# Mutating a nanobody against a lysosomal thiol reductase

The target is gamma-interferon-inducible lysosomal thiol reductase from *Tigriopus californicus*. All structures and binding effects here are computed estimates, untested by experiment.

Target sequence: MRVLAWSIFFALNVVSVVHGQSNPVLVELYYESLCPYCQEFFLNQLNGTQNILQDSGIMEVRIYPYGNAQQEQLPDGSWNFTCQHGHRECLGNIAEACILDEAQYDPALFMNVIACMEASNDPADATEACVKQWSKLDYDQINTCREGPKGIKLHHEMGLKTESLDPEHNFVPWIVVDGKHSNDIQNQAQDNLLKFVCESFGGEKPSECQEVKSVWDRMLALYQRIKIDIL

Starting nanobody: EVQLVESGGGLVQAGESLRLSCAASGSITTIDITGWYRQPPGKQREGVAAILSNGTTDYAESVKGRFAISKANAKNTVYLQMNSLRPEDTAVYYCKVLYQERTYWGQGTQVTVSS

Numbering is sequential along each chain. The nanobody initially sits against a target helix bearing Trp216, Met219, Leu220 and Tyr223, which it covers with Ile33, Tyr37, Leu52, Lys96 and Leu98. Its CDR2 loop also hydrogen-bonds to target Leu43, Asn44 and Asn47, while binder Asp58 and Glu101 form salt bridges with target Arg218 and Lys227.

Each candidate is compared with the reference, the best design so far.

## Ile51Phe/Thr57Asn/Tyr59Leu

Problem: Is this CDR2 triple mutant predicted to bind worse?

Solution: No, better, and it becomes the reference. Like threonine, Asn57 bonds backbone to backbone with target Leu43 and hydrogen-bonds to Asn44. It gives up an additional bond to Leu43 but now packs against Asn44. Leu59 loses tyrosine's backbone bond to target Arg218, and position 51 still only grazes Met219. Binder Ala50 and Thr56 gain packing on target Val215 and Met219, respectively. No single mutation can take the credit.

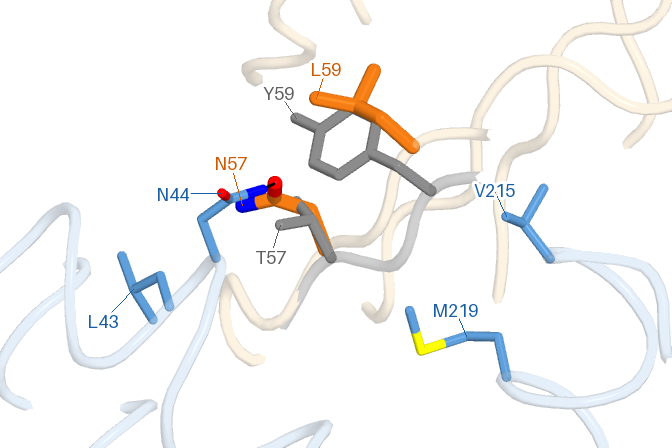
Thr57Asn and Tyr59Leu, with old side chains gray, new ones orange, and target Leu43, Asn44, Val215 and Met219 blue. Dashes in these pictures mark polar contacts in a single prediction; the description keeps to bonds found in a majority of the models.

## Leu98Met

Problem: Is Leu98Met, in CDR3, tolerated without loss of predicted affinity?

Solution: Yes, predicted affinity even improves, so the mutation is kept. Methionine retains leucine's packing on target Trp216 and Tyr223 and adds Leu220. Its longer, flexible side chain probably covers this hydrophobic patch more fully.

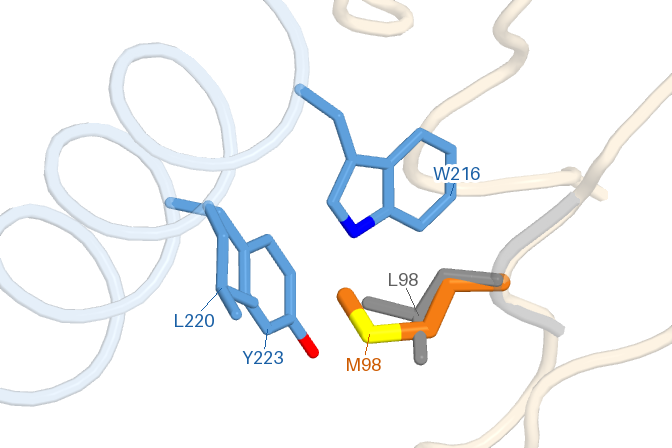
Leu98Met with target Trp216, Leu220 and Tyr223.

## Gln100Glu

Problem: Following Gln100Glu in CDR3, how does modeled binding compare with the reference?

Solution: It is better, and Glu100 is carried forward. Neither side chain touches the target consistently, so contacts do not explain the gain.

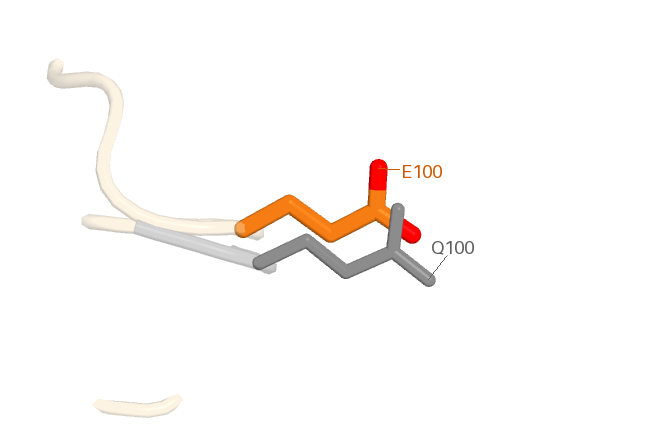
Gln100Glu, with no target residue near enough to draw.

## Lys96Arg

Problem: Does Lys96Arg, in CDR3, weaken the predicted interaction?

Solution: Yes, greatly, so Lys96 stays. Both residues are positive and lie against target Trp216, although binder Asn57 now loses its packing on Asn44. Arginine's broader tip may fit poorly, but the contacts hardly account for so large a loss.

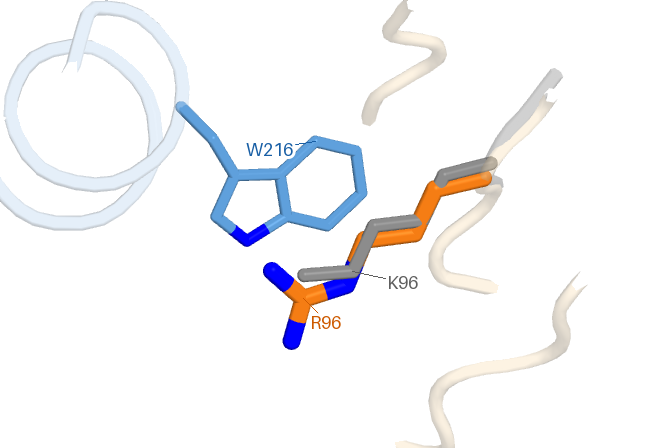
Lys96Arg beside target Trp216.

## Asn57Met

Problem: Judge Asn57Met, in CDR2: does computed binding drop?

Solution: Yes, sharply, and the candidate is discarded. Methionine preserves the backbone bond to target Leu43 and the packing on Asn44, but the hydrogen bond to Asn44 disappears. Binder Thr56 also leaves target Leu222. New bonds from framework Glu61 and Lys64 apparently cannot compensate, and Glu61 sits near the like-charged target Glu211.

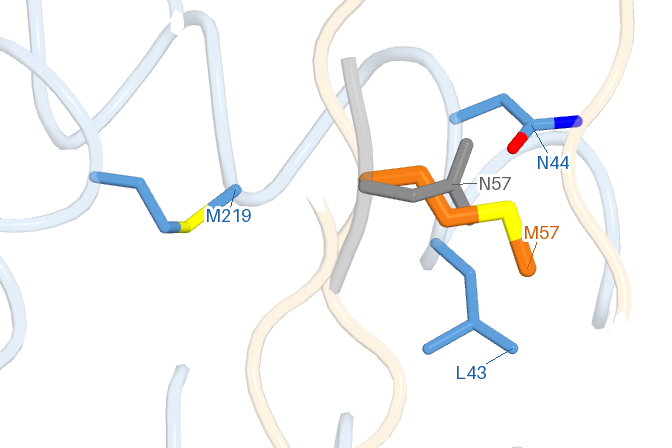
Asn57Met with target Leu43, Asn44 and Met219.

## Asp58Gln

Problem: What does Asp58Gln, in CDR2, do to predicted binding?

Solution: Nothing notable, and the reference stands. Neutral glutamine still rests on target Val215 but forfeits the salt bridge to Arg218, suggesting that this charge pair contributes little.

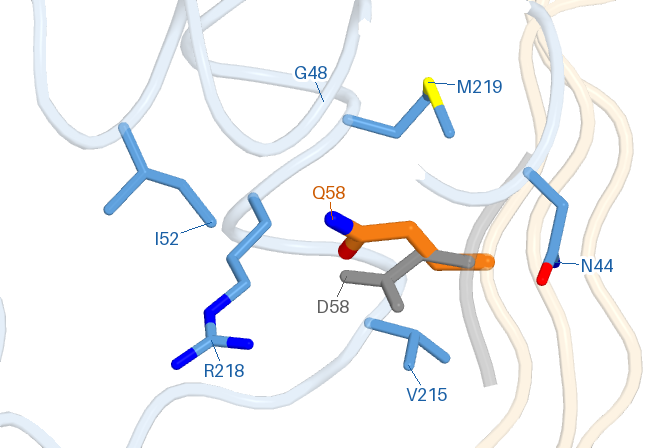
Asp58Gln near target Val215, Arg218 and Met219.

## Leu52Ala

Problem: Is the CDR2 mutant Leu52Ala expected to bind worse?

Solution: Yes, far worse, so Leu52 remains. Leucine nestles among target Trp134, Met219, Leu222 and Tyr223, whereas alanine reaches only Met219. Binder Asn57 also loses its packing on Asn44. The smaller side chain probably leaves a hydrophobic hollow unfilled.

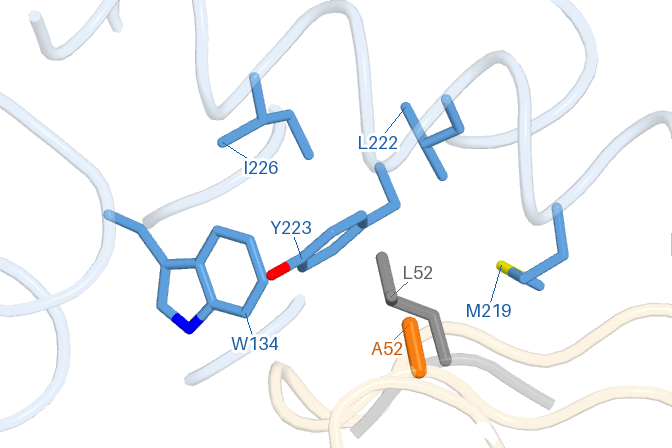
Leu52Ala among target Trp134, Met219, Leu222, Tyr223 and Ile226.

## Gly55Ile

Problem: Is Gly55Ile, in CDR2, tolerated without loss of predicted affinity?

Solution: No, the predicted loss is large, and glycine stays. Gly55 just brushes target Leu43 and Ala119, while the mutant cannot be placed reliably. The loop may lack room for a bulky side chain or need glycine's backbone flexibility.

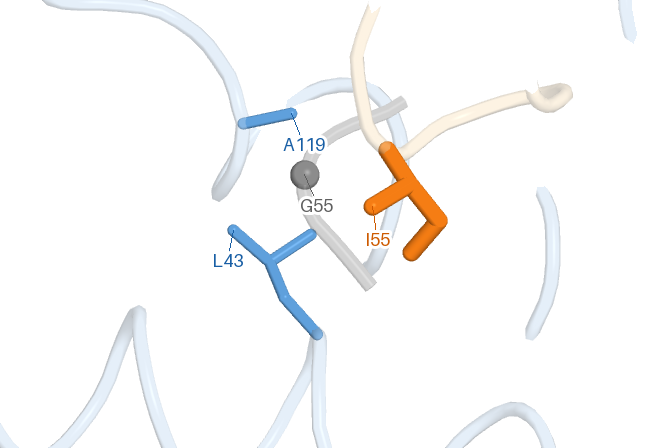
Gly55Ile with target Leu43 and Ala119.

## Ile33Phe/Thr56Ile/Asp58Glu

Problem: After these CDR1 and CDR2 mutations, how does modeled binding compare with the reference?

Solution: It is far worse, and none is kept. In the reference, Ile33 packs against target Trp216, Met219, Leu220 and Tyr223, Thr56 hydrogen-bonds to Asn47, and Asp58 pairs with Arg218. Phenylalanine could crowd the helix, and isoleucine lacks threonine's hydroxyl, but the candidate has no dependable pose and the effects cannot be separated.

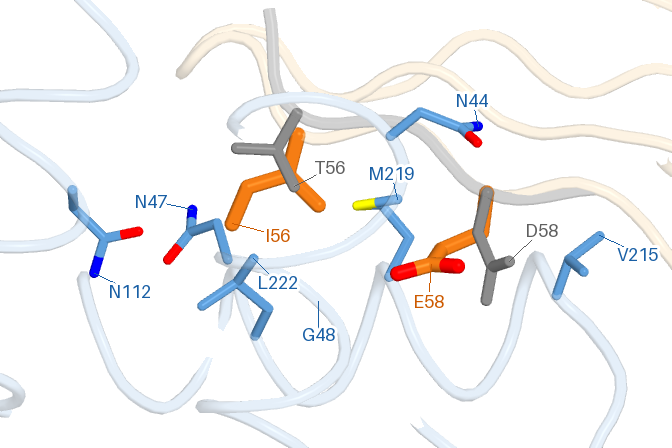
Thr56Ile and Asp58Glu laid onto the reference pose, near target Asn47, Val215, Met219 and Leu222.

## Thr56Leu/Lys96Met/Glu101Phe

Problem: Do these CDR2 and CDR3 mutations weaken the predicted interaction?

Solution: Yes, severely, so the reference is unchanged. Hydrophobic side chains replace Thr56, which bonds to target Asn47, Lys96, which lies on Trp216, and Glu101, which bonds to Tyr223 and Lys227. No credible pose emerges. Lost polar pairing is a plausible cause, though no one mutation can be blamed.

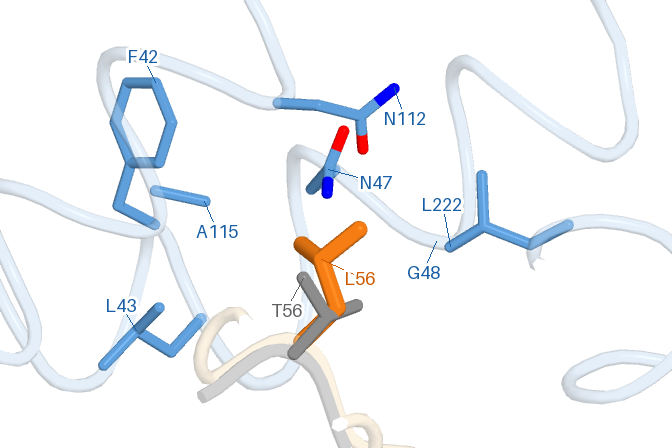
Thr56Leu laid onto the reference pose, near target Leu43, Asn47 and Leu222.

## Gly55Tyr

Problem: Judge Gly55Tyr, in CDR2: does computed binding drop?

Solution: Yes, steeply, and the mutation is dropped. As with isoleucine, glycine's light touch on target Leu43 and Ala119 gives way to an uncertain placement. Branched and aromatic side chains fare alike, again suggesting limited space or a backbone that needs glycine.

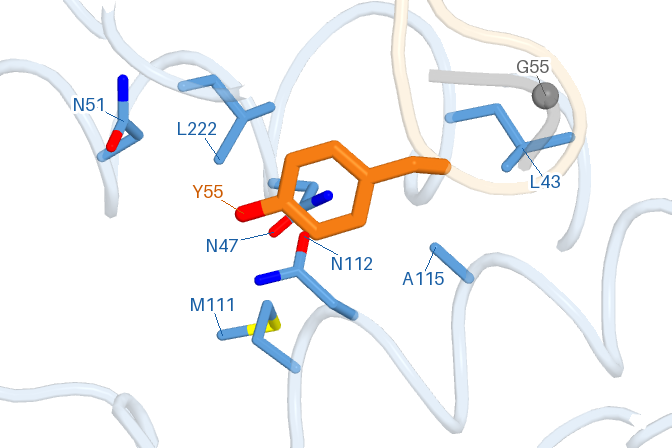
Gly55Tyr laid onto the reference pose, near target Leu43, Asn47 and Ala115.

## Val97Arg

Problem: What does Val97Arg, in CDR3, do to predicted binding?

Solution: It weakens it greatly, so Val97 stays. Valine only skims target Trp216, and arginine finds no lasting partner. The nanobody shifts, separating its Asp32 from target Tyr223 and its Glu61 from Asn192. Valine may help support the binder's own structure.

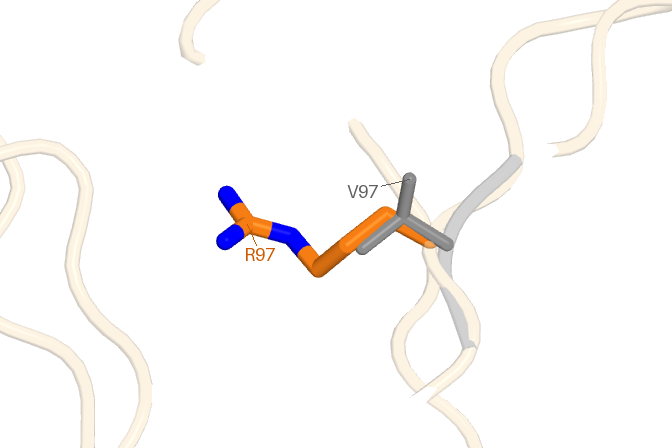
Val97Arg with the old binder laid onto the new pose and no target residue within drawing range.

## Thr34Ile/Asn54Asp/Asn57Tyr

Problem: Is this CDR1 and CDR2 triple mutant predicted to bind worse?

Solution: Yes, much worse, and it is set aside. In the reference, Thr34 grazes target Trp216, Asn54 hydrogen-bonds to the Asn112 backbone, and Asn57 ties into Leu43 and Asn44. The candidate has no trustworthy pose, and this result alone cannot identify the cause.

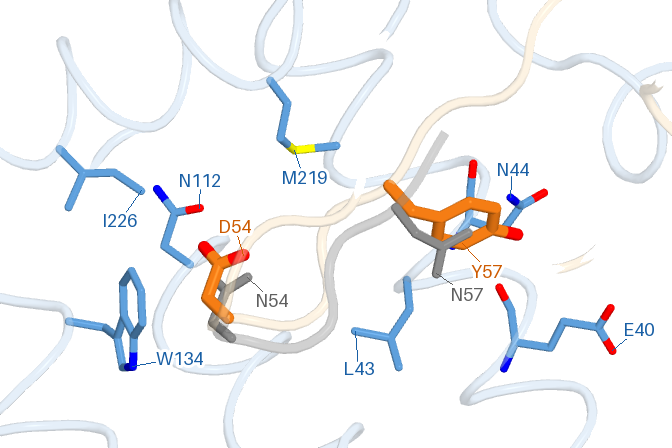
Asn54Asp and Asn57Tyr laid onto the reference pose, near target Leu43, Asn44, Asn112 and Trp134.

## Asn57Tyr

Problem: Is Asn57Tyr alone tolerated without loss of predicted affinity?

Solution: Yes, predicted affinity is about unchanged, and the reference stands. Tyrosine keeps the backbone bond to target Leu43, packs on Leu43 and Asn44, and bonds to Asn44 through the backbone. Elsewhere, binder Asn54 gains a bond to target Asn112, while Leu52 loses Trp134 and Glu61 loses Asn192. Retaining a hydrogen bond to Asn44 may be what distinguishes tyrosine from methionine.

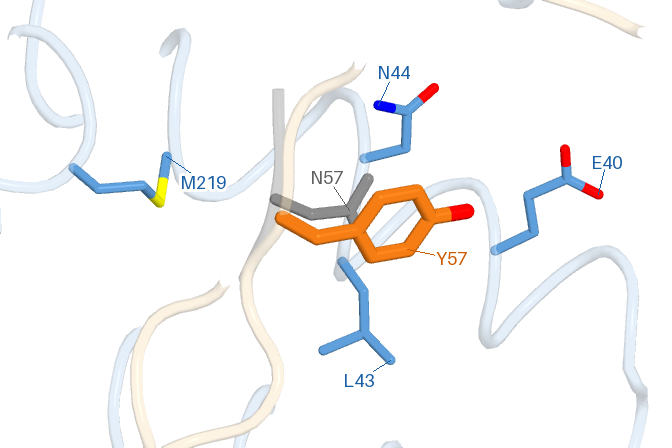
Asn57Tyr with target Glu40, Leu43, Asn44 and Met219.

## Asn54Asp

Problem: Following Asn54Asp alone, how does modeled binding compare with the reference?

Solution: It is far worse, with no reliable pose, so Asn54 stays. Asparagine packs against target Cys116 and Trp134 and probably donates a hydrogen bond to the Asn112 backbone. Aspartate cannot donate it and would bring charge against nonpolar neighbors. This mutation could by itself explain the Thr34Ile/Asn54Asp/Asn57Tyr result.

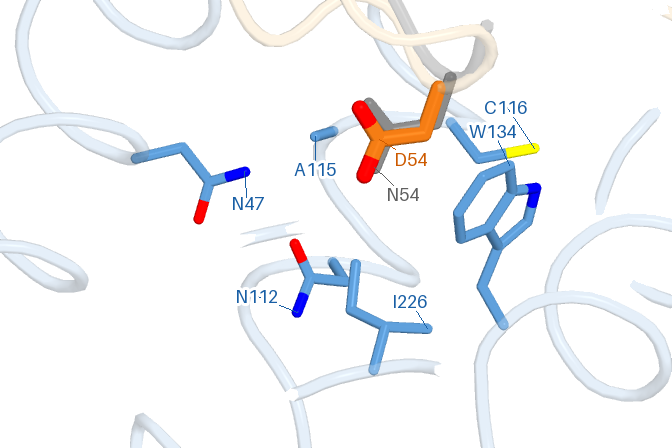
Asn54Asp laid onto the reference pose, near target Asn112, Cys116 and Trp134.

## The resulting design

The best design carries Ile51Phe/Thr57Asn/Tyr59Leu/Leu98Met/Gln100Glu. It is predicted to bind far better than the starting nanobody, with a confidently modeled interface.

Final sequence: EVQLVESGGGLVQAGESLRLSCAASGSITTIDITGWYRQPPGKQREGVAAFLSNGTNDLAESVKGRFAISKANAKNTVYLQMNSLRPEDTAVYYCKVMYEERTYWGQGTQVTVSS

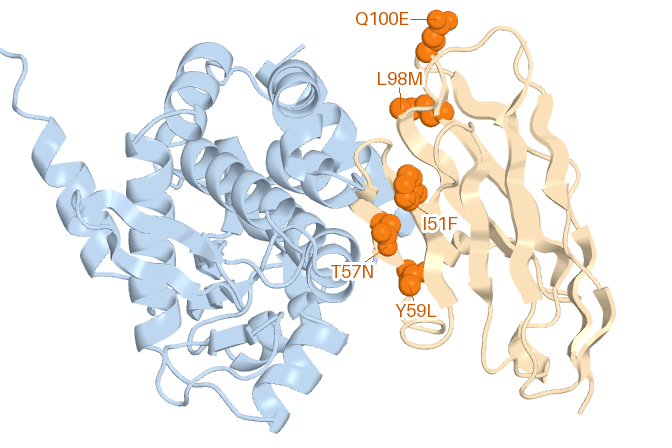
The final complex, with the target pale blue, the binder pale orange and mutated side chains as orange spheres.

## What this target wants

The predictions favor hydrophobic coverage of the target helix from Trp216 to Tyr223, supplied by binder Ile33, a full-sized Leu52 and Met98 in preference to leucine, with Lys96 against Trp216.

In CDR2, they favor neutral Asn54, glycine at 55, and a residue at 57 that hydrogen-bonds to both target Leu43 and Asn44, as asparagine and tyrosine do. The charge at 58 appears dispensable. Polar Thr56 and Glu101 seem worth keeping, although neither they nor Ile33 were mutated alone. Glu100 is preferred for reasons the contacts leave open.

The predictions argue against shrinking binder Leu52, adding bulk at 55, or placing aspartate at 54, methionine at 57 or arginine at 96 or 97.